# Editing a Helical Minibinder against a DUF1508 Domain-Containing Protein

The surface that the binder covers is a mixed one: two helical stretches, two strand positions and the loops around them, on a DUF1508 domain-containing protein from Micrococcales. The binder is a 73-residue minibinder built from three helices.

Target sequence: MSTGARFQFVRIDPSDPVRMSSWIHHISRLTGIPADPAATPTHAVHLWHLVAGNHRVLARSASAFATVDEGWADVEAALEARDRLVARMARLESSRGYGWVLYDGSRAMMTSARWYTMERDRRESLRSTREALDVLAAAPRGGEELVADGGARA

Starting binder sequence: DEEDEEEEELTARLERLKEELMAAEARAMKDPELRDEIYELFFILYENPPDLNAGEKERFIEKAEAFLEAVRQ

A model of the two together, with the target as the first chain:
Amino acid sequence: MSTGARFQFVRIDPSDPVRMSSWIHHISRLTGIPADPAATPTHAVHLWHLVAGNHRVLARSASAFATVDEGWADVEAALEARDRLVARMARLESSRGYGWVLYDGSRAMMTSARWYTMERDRRESLRSTREALDVLAAAPRGGEELVADGGARA
Amino acid sequence: DEEDEEEEELTARLERLKEELMAAEARAMKDPELRDEIYELFFILYENPPDLNAGEKERFIEKAEAFLEAVRQ
């Protein structure tokens, strides 16, 4: 049970181009859409993680955002769309990797946290993600109820 | 006790590998295959270290060291 799940924002600064490119590569491999080096952001971006109560990342946003407020709008859209999200399974043949992406229509909304080494782990991560989305969508949400990032790490 | 020493050694090696990978970045960017590999290594280091057990750390270290050897060529 994903009791205590939360959204956590991560900021990637353009002064850290390696971290930014590694995230773009992760999304590209999961969605199967080749990364375009010319489209790499030149400004700070924010992305969200869905984090379980045991602190493991369950899912990562498939998009990056110019502001935290835009990221929260994406979280709200993901929660609103949760019952219609369609999972597409992804596979790395060369490294025995199993991943998933949740789509709203043609738009990738979020990805698995990583490539899992076993199909069972992928299946359980997806199930935990859907359960967390259900719980978080049902939770009371005031404008001041959640702190987007509990640690000042970014 | 021996397990604690091994875990501390693995953690120290991961920290050194992060520095070595950052130093190799410029050369890795010149070769598309090396570029893709270093991005995956960085993703693991930046995003997944708390999720890795000792065996996963050992496999990552082996992969990272082989990558660094390839970059030196």
């Amino acid at each position: 049970m994903s009791t205590g799940a939360r959204f956590q924002f991560v900021r990637i600064d353009p002064s850290d181009p390696v971290r930014m490119s590694s995230w773009i590569h992760h999304i590209s491999r999961l969605t199967g859409i080749p990364a375009d080096p010319a489209a790499t952001p030149t400004h700070a971006v924010h992305l969200w993680h869905l984090v379980a109560g045991n602190h493991r990342v369950l899912a990562r946003s498939a998009s990056a955002f110019a502001t935290v407020d835009e990221g929260w709008a994406d979280v709200e859209a993901a929660l609103e769309a949760r019952d219609r999200l369609v999972a597409r399974m992804a596979r790395l043949e060369s490294s025995r990797g199993y991943g998933w992406v949740l789509y709203d229509g043609s738009r990738a909304m979020m990805t698995s946290a990583r490539w899992y080494t076993m199909e069972r782990d992928r299946r359980e991560s997806l199930r935990s993600t859907r359960e967390a989305l259900d719980v978080l969508a049902a939770a009371p949400r005031g404008g001041e109820e959640l702190v987007a990032d509990g640690g000042a790490r970014a | 006790d021996e397990e604690d020493e091994e875990e501390e050694e693995l953690t120290a090696r991961l920290e050194r590998l992060k520095e070595e990978l950052m130093a190799a970045e410029a050369r890795a960017m010149k070769d598309p295959e090396l570029r893709d590999e270093i991005y995956e290594l960085f993703f693991i280091l930046y995003e997944n270290p708390p999720d890795l057990n000792a065996g996963e750390k050992e496999r990552f270290i082996e992969k990272a060291e082989a990558f660094l050897e390839a970059v030196r060529q």

On the target, V18, R19, S21, S22, W23, H25, H26 and R29 lie in helices, H49 and R60 in strands, and D16, H55, R56, V57, A113 and R114 in loops. The patch is rich in arginine and histidine, with V18 and W23 as its nonpolar points. The starting design has no confidently modelled placement on it. All structures and outcomes below are computed, not measured, and only experiments could confirm them. Each mutant is compared with the incumbent, the best design so far.

## 1. F43H and N48W

This mutant changes F to H at position 43 and N to W at position 48, both in helix 2 of the binder. It comes out behind in the prediction, and the incumbent stays. Neither design has a confident placement, so contacts cannot explain the result. Histidine is more polar than phenylalanine, which may suit position 43 less well, but the two edits are not separated.

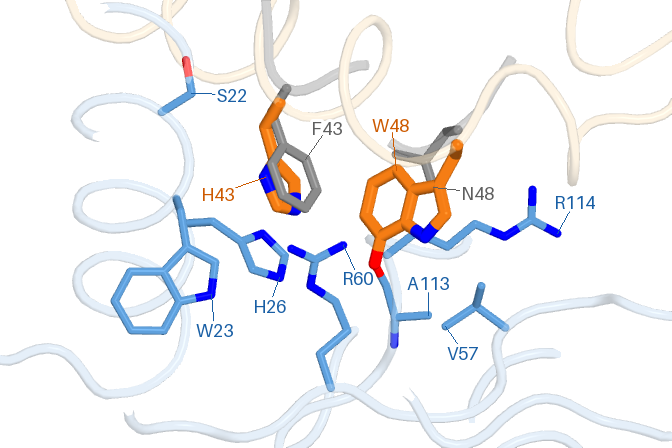
Close-up of F43H and N48W with target residues including W23, H26, R60 and R114; the old side chains are gray, the new ones orange and the target's residues blue. These views use one predicted model apiece and draw its polar contacts as dashes; the discussion ignores those that don't recur across predictions.

## 2. E25H and E40D

The edits are E to H at position 25 in helix 1 and E to D at position 40 in helix 2. The modelled interface improves, and both edits are carried forward. A confident placement now appears: the binder's D40 hydrogen-bonds to the target's H25 and forms a salt bridge with R29, while the binder's own H25 only grazes V18. An acid facing R29 is a sensible charge match, though glutamate was acidic too, so charge alone cannot account for the gain.

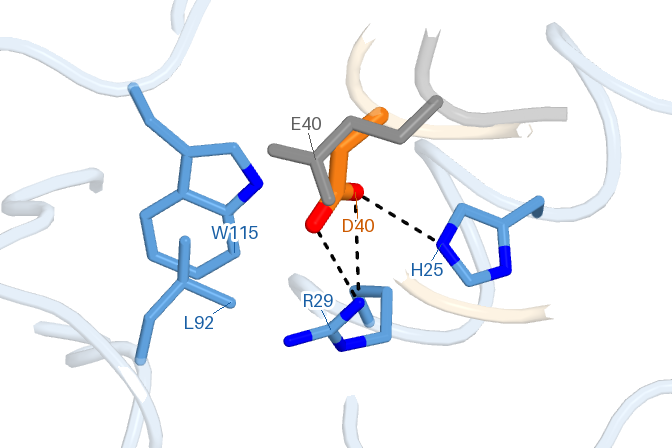
Close-up of E40D with target residues H25, R29, L92 and W115.

## 3. L34S, D36S, I38Y and F60T

Three edits fall in helix 2, L to S at position 34, D to S at position 36 and I to Y at position 38; the fourth, F to T at position 60, is in helix 3. The mutant comes out ahead in the prediction and becomes the incumbent. S36 keeps the backbone hydrogen bond to the target's H25 but loses D36's packing there. Y38 makes slight contact with V18, where I38 had none; its larger side chain may help it reach. Positions 34 and 60 touch nothing before or after. Elsewhere, F42 gains packing on R19 and S22, while Y46 loses its contacts with D16 and R19. The gain belongs to the set.

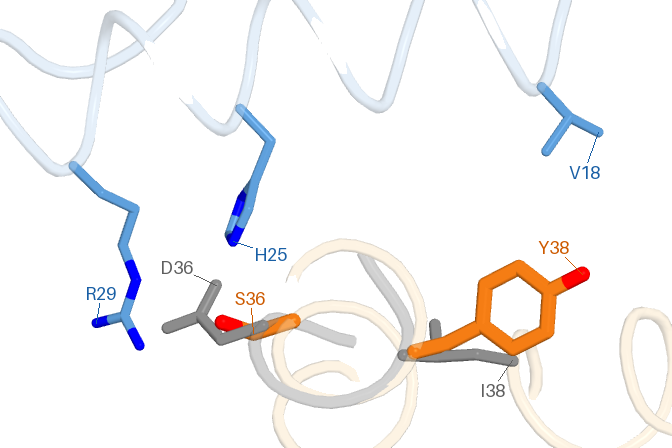
Close-up of D36S and I38Y with target residues V18, H25 and R29.

## 4. F42V, F43Y, D51E and E56T

Here F becomes V at position 42, F becomes Y at position 43 and D becomes E at position 51, all in helix 2, while E becomes T at position 56 in helix 3. The modelled interface deteriorates badly, the confident placement is lost, and the incumbent stays. In the incumbent, F42 packs on V18, R19 and S22, and F43 on S22, W23, H26 and R60. D51 packs on R56 and bonds to the backbone of V57, and E56 forms a salt bridge with R114. Threonine has no charge to offer R114, which may contribute, but no single edit can be blamed.

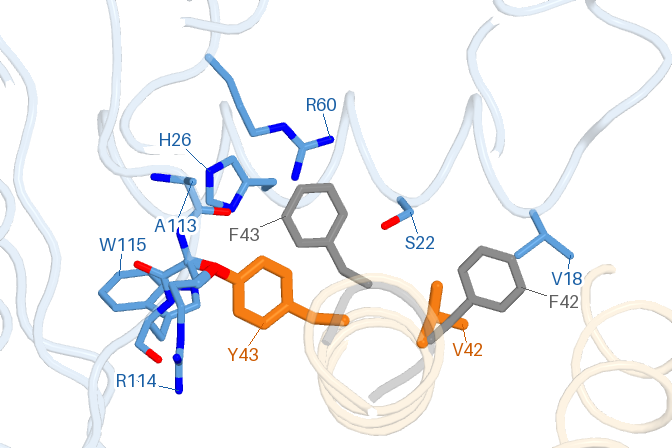
Close-up of F43Y and F42V with target residues including V18, S22, H26 and R60.

## 5. Y39N and D40Y

This mutant carries Y to N at position 39 and D to Y at position 40, neighbours in helix 2. It falls far behind in the prediction, without a confident placement, and is not kept. Y39 had packed on S21, S22 and the target's H25, while D40 held H25 and R29. Tyrosine at 40 brings no negative charge to pair with R29, a plausible part of the loss.

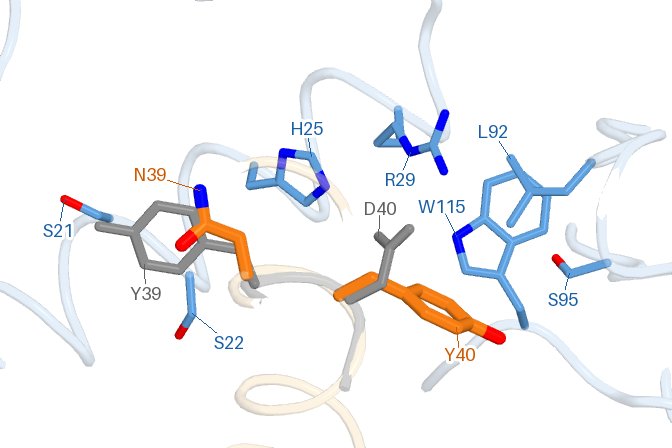
Close-up of Y39N and D40Y, the variant laid onto the earlier design's pose, with target residues including S21, S22, H25 and R29.

## 6. F42M

A single edit, F to M at position 42 in helix 2, is tried alone. The modelled interface improves, and M42 is carried forward. The new side chain packs on V18 only, giving up R19 and S22. Around it, M22 regains V18, Y39 reaches P37 and Y46 bonds to D16, while the binder's H25 leaves V18 and D51 loses a bond to R114. Methionine is flexible and nonpolar, so it may settle against V18 with less crowding than phenylalanine.

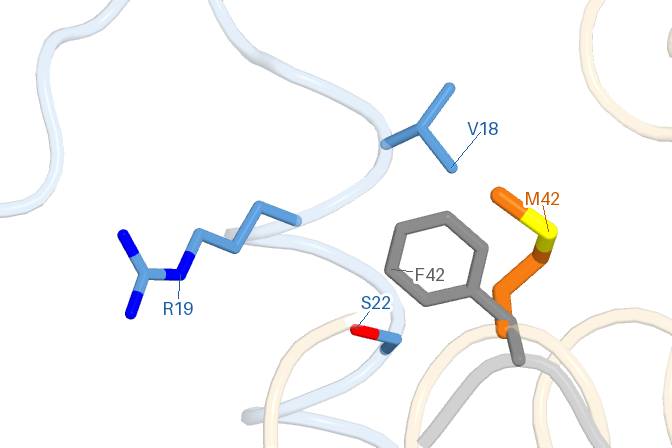
Close-up of F42M with target residues V18, R19 and S22.

## 7. Y38P

Y to P at position 38, within helix 2, is the only edit. The mutant comes out far behind in the prediction, and Y38 stays. The packing on V18 disappears along with the confident placement. Proline tends to disrupt a helix, so the damage probably extends beyond one lost contact.

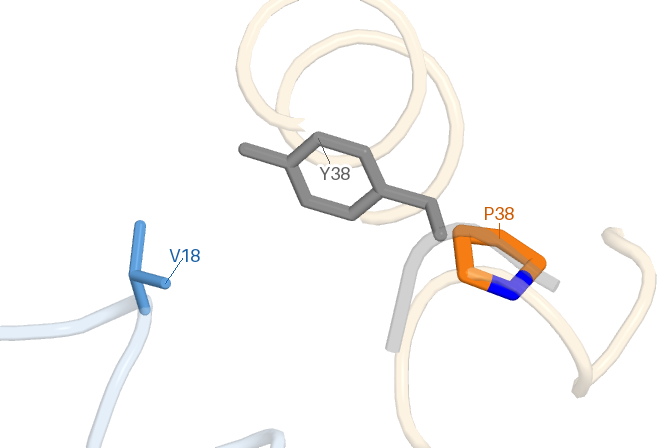
Close-up of Y38P with target residue V18.

## 8. Y39K, F43I, L52D and E56I

The edits are Y to K at position 39 and F to I at position 43 in helix 2, L to D at position 52 in a loop, and E to I at position 56 in helix 3. The modelled interface deteriorates severely, and the incumbent is retained. Y39 had packed on S21, S22, H25 and P37, F43 on S22, W23, H26 and R60, and L52 on R114, which E56 also held by a salt bridge. No confident placement remains. Lysine and isoleucine both lack the aromatic rings they replace, a likely handicap, although the four edits cannot be told apart.

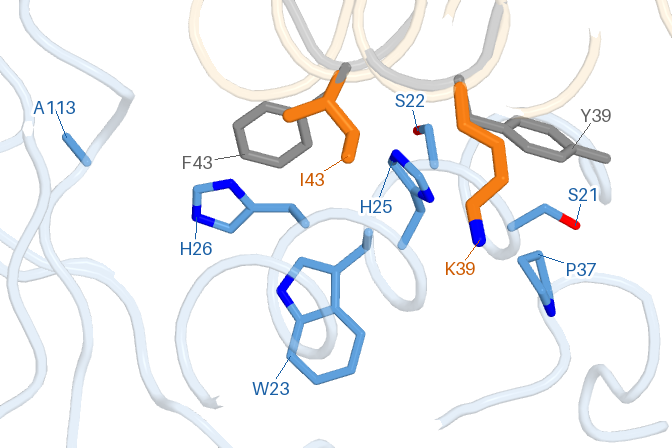
Close-up of Y39K and F43I, the variant laid onto the earlier design's pose, with target residues including S22, W23, H25 and H26.

## 9. D1S, D31T, E58K and E62A

This mutant changes D to S at position 1 and D to T at position 31, both in loops, and E to K at position 58 and E to A at position 62, both in helix 3. It comes out ahead in the prediction, and all four edits are carried forward. None of these positions touches the target steadily before or after, so the contacts do not explain the gain.

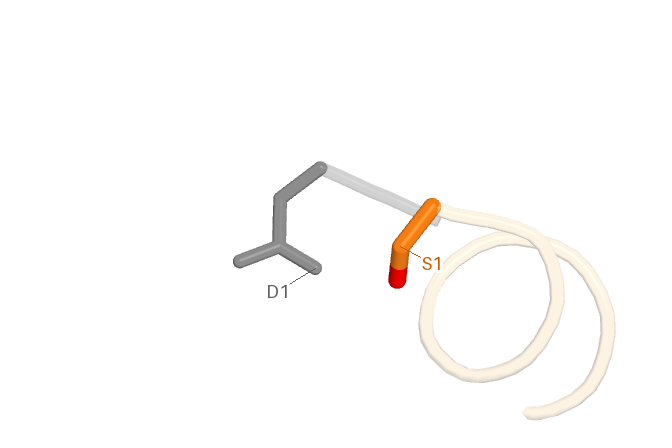
Close-up of D1S, with no target residue close enough to be drawn.

## 10. S1D, S36D, D40E and M42F

S returns to D at position 1, and in helix 2 S becomes D at position 36, D becomes E at position 40 and M becomes F at position 42. The mutant lands far behind in the prediction, and none of it is kept. D36 takes up H25 and R29, including a salt bridge, but E40 loses both and makes only faint contact with L92, S95 and W115. F42 adds S22 to V18, while M22, Y39 and Y46 each lose a contact. Charge pairing with R29 survives, so its loss cannot be the reason; the contacts leave the size of the drop unexplained.

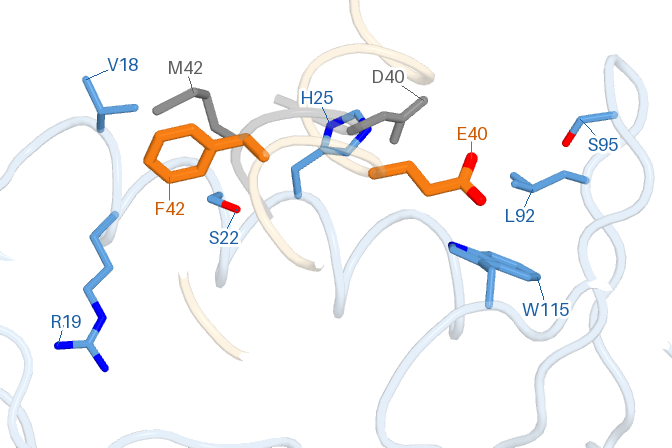
Close-up of D40E and M42F with target residues including V18, S22, H25 and W115.

## 11. N48V and P49A

Near the end of helix 2, N becomes V at position 48 and P becomes A at position 49. The modelled interface improves, and both edits join the incumbent. N48 had bonded to R60 and packed on R114; V48 keeps only the packing. E47 also loses its packing on R60, and position 49 has no steady contact either way. Valine's nonpolar side chain may suit packing on R114 well enough to offset the lost bond, though P49A could share the credit.

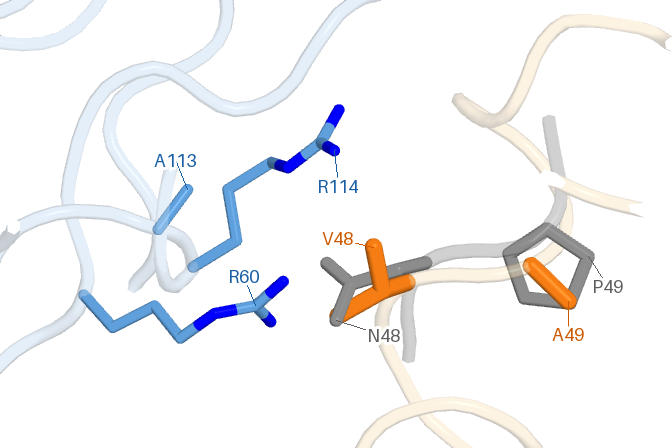
Close-up of N48V and P49A with target residues R60, A113 and R114.

## 12. Y39W, Y46R, D51F and L52Y

Helix 2 receives Y to W at position 39, Y to R at position 46 and D to F at position 51, and the following loop receives L to Y at position 52. This combination comes out far behind in the prediction, with no confident placement, and is dropped. Y39 had packed on S21, S22 and H25, and Y46 on D16, V18 and R19, with a bond to D16. D51 had bonded to R56 and V57, while L52 only brushed R114. Arginine at 46 would bring positive charge near R19, one possible source of strain among several.

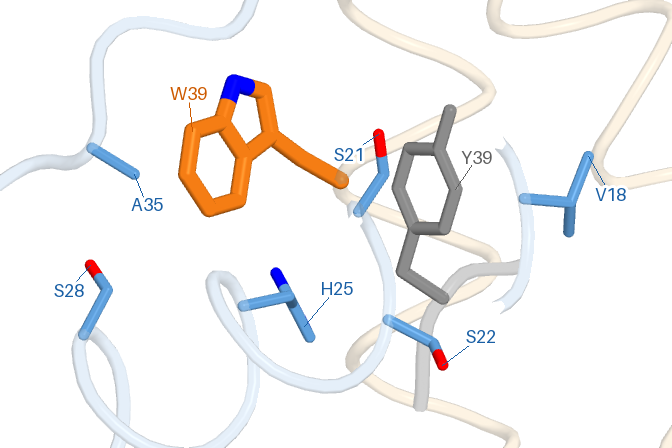
Close-up of Y39W, the variant laid onto the earlier design's pose, with target residues including V18, S21, S22 and H25.

## 13. E7M, T11N, A26P and P50G

E to M at position 7, T to N at position 11 and A to P at position 26 are in helix 1; P to G at position 50 is in helix 2. The prediction is essentially level with the incumbent, which stays. None of the four positions has steady target contact before or after, which fits the lack of change.

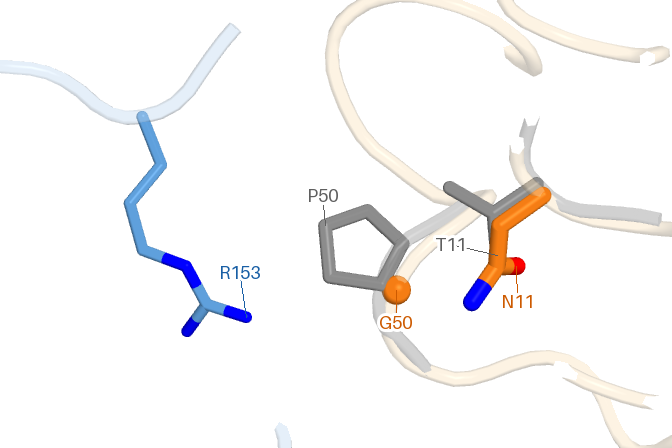
Close-up of P50G and T11N with target residue R153.

## 14. Y38S

Position 38 in helix 2 is edited alone, from Y to S. The modelled interface deteriorates, and Y38 is retained. The packing on V18 is gone, probably because serine is too small to replace it.

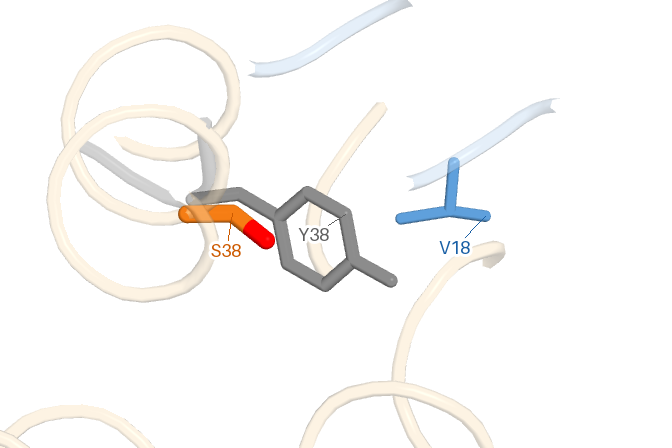
Close-up of Y38S with target residue V18.

## 15. Y39T and D40E

In helix 2, Y becomes T at position 39 and D becomes E at position 40. The mutant comes out far behind in the prediction, and the incumbent stays. T39 still packs on S22 and H25 but loses S21. E40 keeps the salt bridge with R29 but not the bond to H25, and S36 loses its backbone bond to H25. Threonine is smaller and has no aromatic ring, which may weaken the packing.

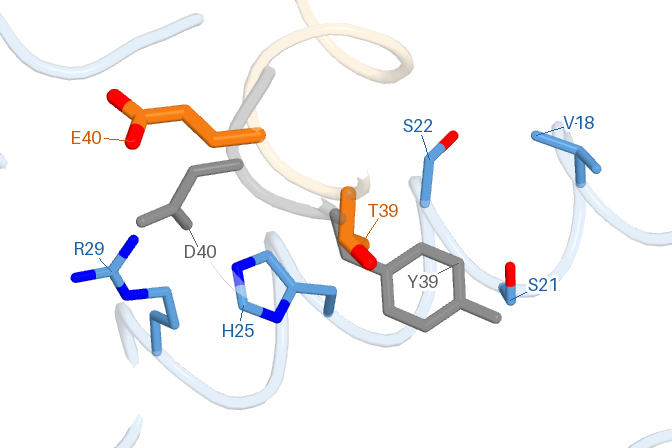
Close-up of Y39T and D40E with target residues including S21, S22, H25 and R29.

## 16. Y39R, D51V, L52V and E56R

The edits are Y to R at position 39 and D to V at position 51 in helix 2, L to V at position 52 in the loop, and E to R at position 56 in helix 3. The modelled interface deteriorates greatly, losing its confident placement, and nothing is carried forward. The contacts of Y39 with S21, S22 and H25, of D51 with R56 and V57, and of E56 with R114 all go. Arginine at 56 would set like charges against each other at R114, a likely part of the cost.

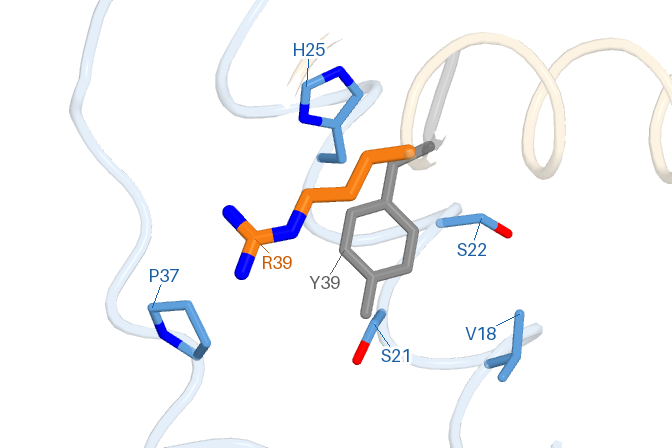
Close-up of Y39R, the variant laid onto the earlier design's pose, with target residues including S21, S22, H25 and P37.

## 17. R16E, A24D, S36T and D40E

Helix 1 takes R to E at position 16 and A to D at position 24; helix 2 takes S to T at position 36 and D to E at position 40. The prediction barely distinguishes this mutant from the incumbent, which is kept. Positions 16 and 24 touch nothing. T36 and E40 now pack on H25 in place of the backbone bond at 36 and D40's bonds to H25 and R29, and M22 leaves V18. The new packing may compensate for the lost polar contacts.

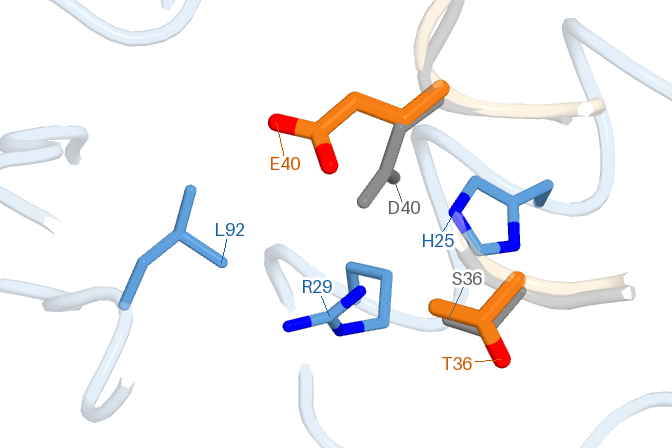
Close-up of D40E and S36T with target residues H25, R29 and L92.

## The final design and what the target wants

The best design overall is the mutant with N48V and P49A, which comes out far ahead of the starting design in the prediction.

Final binder sequence: SEEDEEEEELTARLERLKEELMAAHARAMKTPESRSEYYDLMFILYEVAPDLNAGEKKRTIAKAEAFLEAVRQ

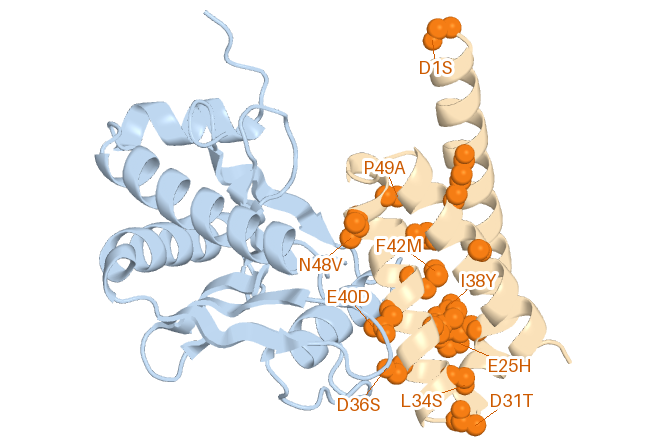
The whole final complex, with the target pale blue, the binder pale orange and the side chains that differ from the start shown as orange spheres.

Helix 2 carries most of the modelled interface. The predictions favor tyrosine at 38, packed on V18: serine and proline each do worse there alone. They also favor tyrosine at 39, against S21, S22 and H25; asparagine, lysine, tryptophan, threonine and arginine all accompany large losses, though never alone. At 42, methionine does better than phenylalanine in the one direct test. Phenylalanine at 43 packs on S22, W23, H26 and R60, and every mutant that replaces it falls behind, always with other edits.

The target's arginines call for acids. E47 pairs with R19 and R60, E56 with R114, and D51 bonds around R56 and V57. Replacing D51 or E56 always accompanies a large loss, but never in isolation. At 40, aspartate engages H25 and R29, yet glutamate appears in one mutant that holds level, so the preference is tentative. Y46, which meets D16, V18 and R19, is worth keeping, on the evidence of a single combined mutant. Valine at 48 is favored on R114, with the credit shared with A49.

What to avoid, then, is proline at 38, the loss of the tyrosine at 39, and uncharged or positive side chains at 56. Positions away from the target are more forgiving, but not irrelevant: one set of edits there improves the prediction for reasons the contacts do not show.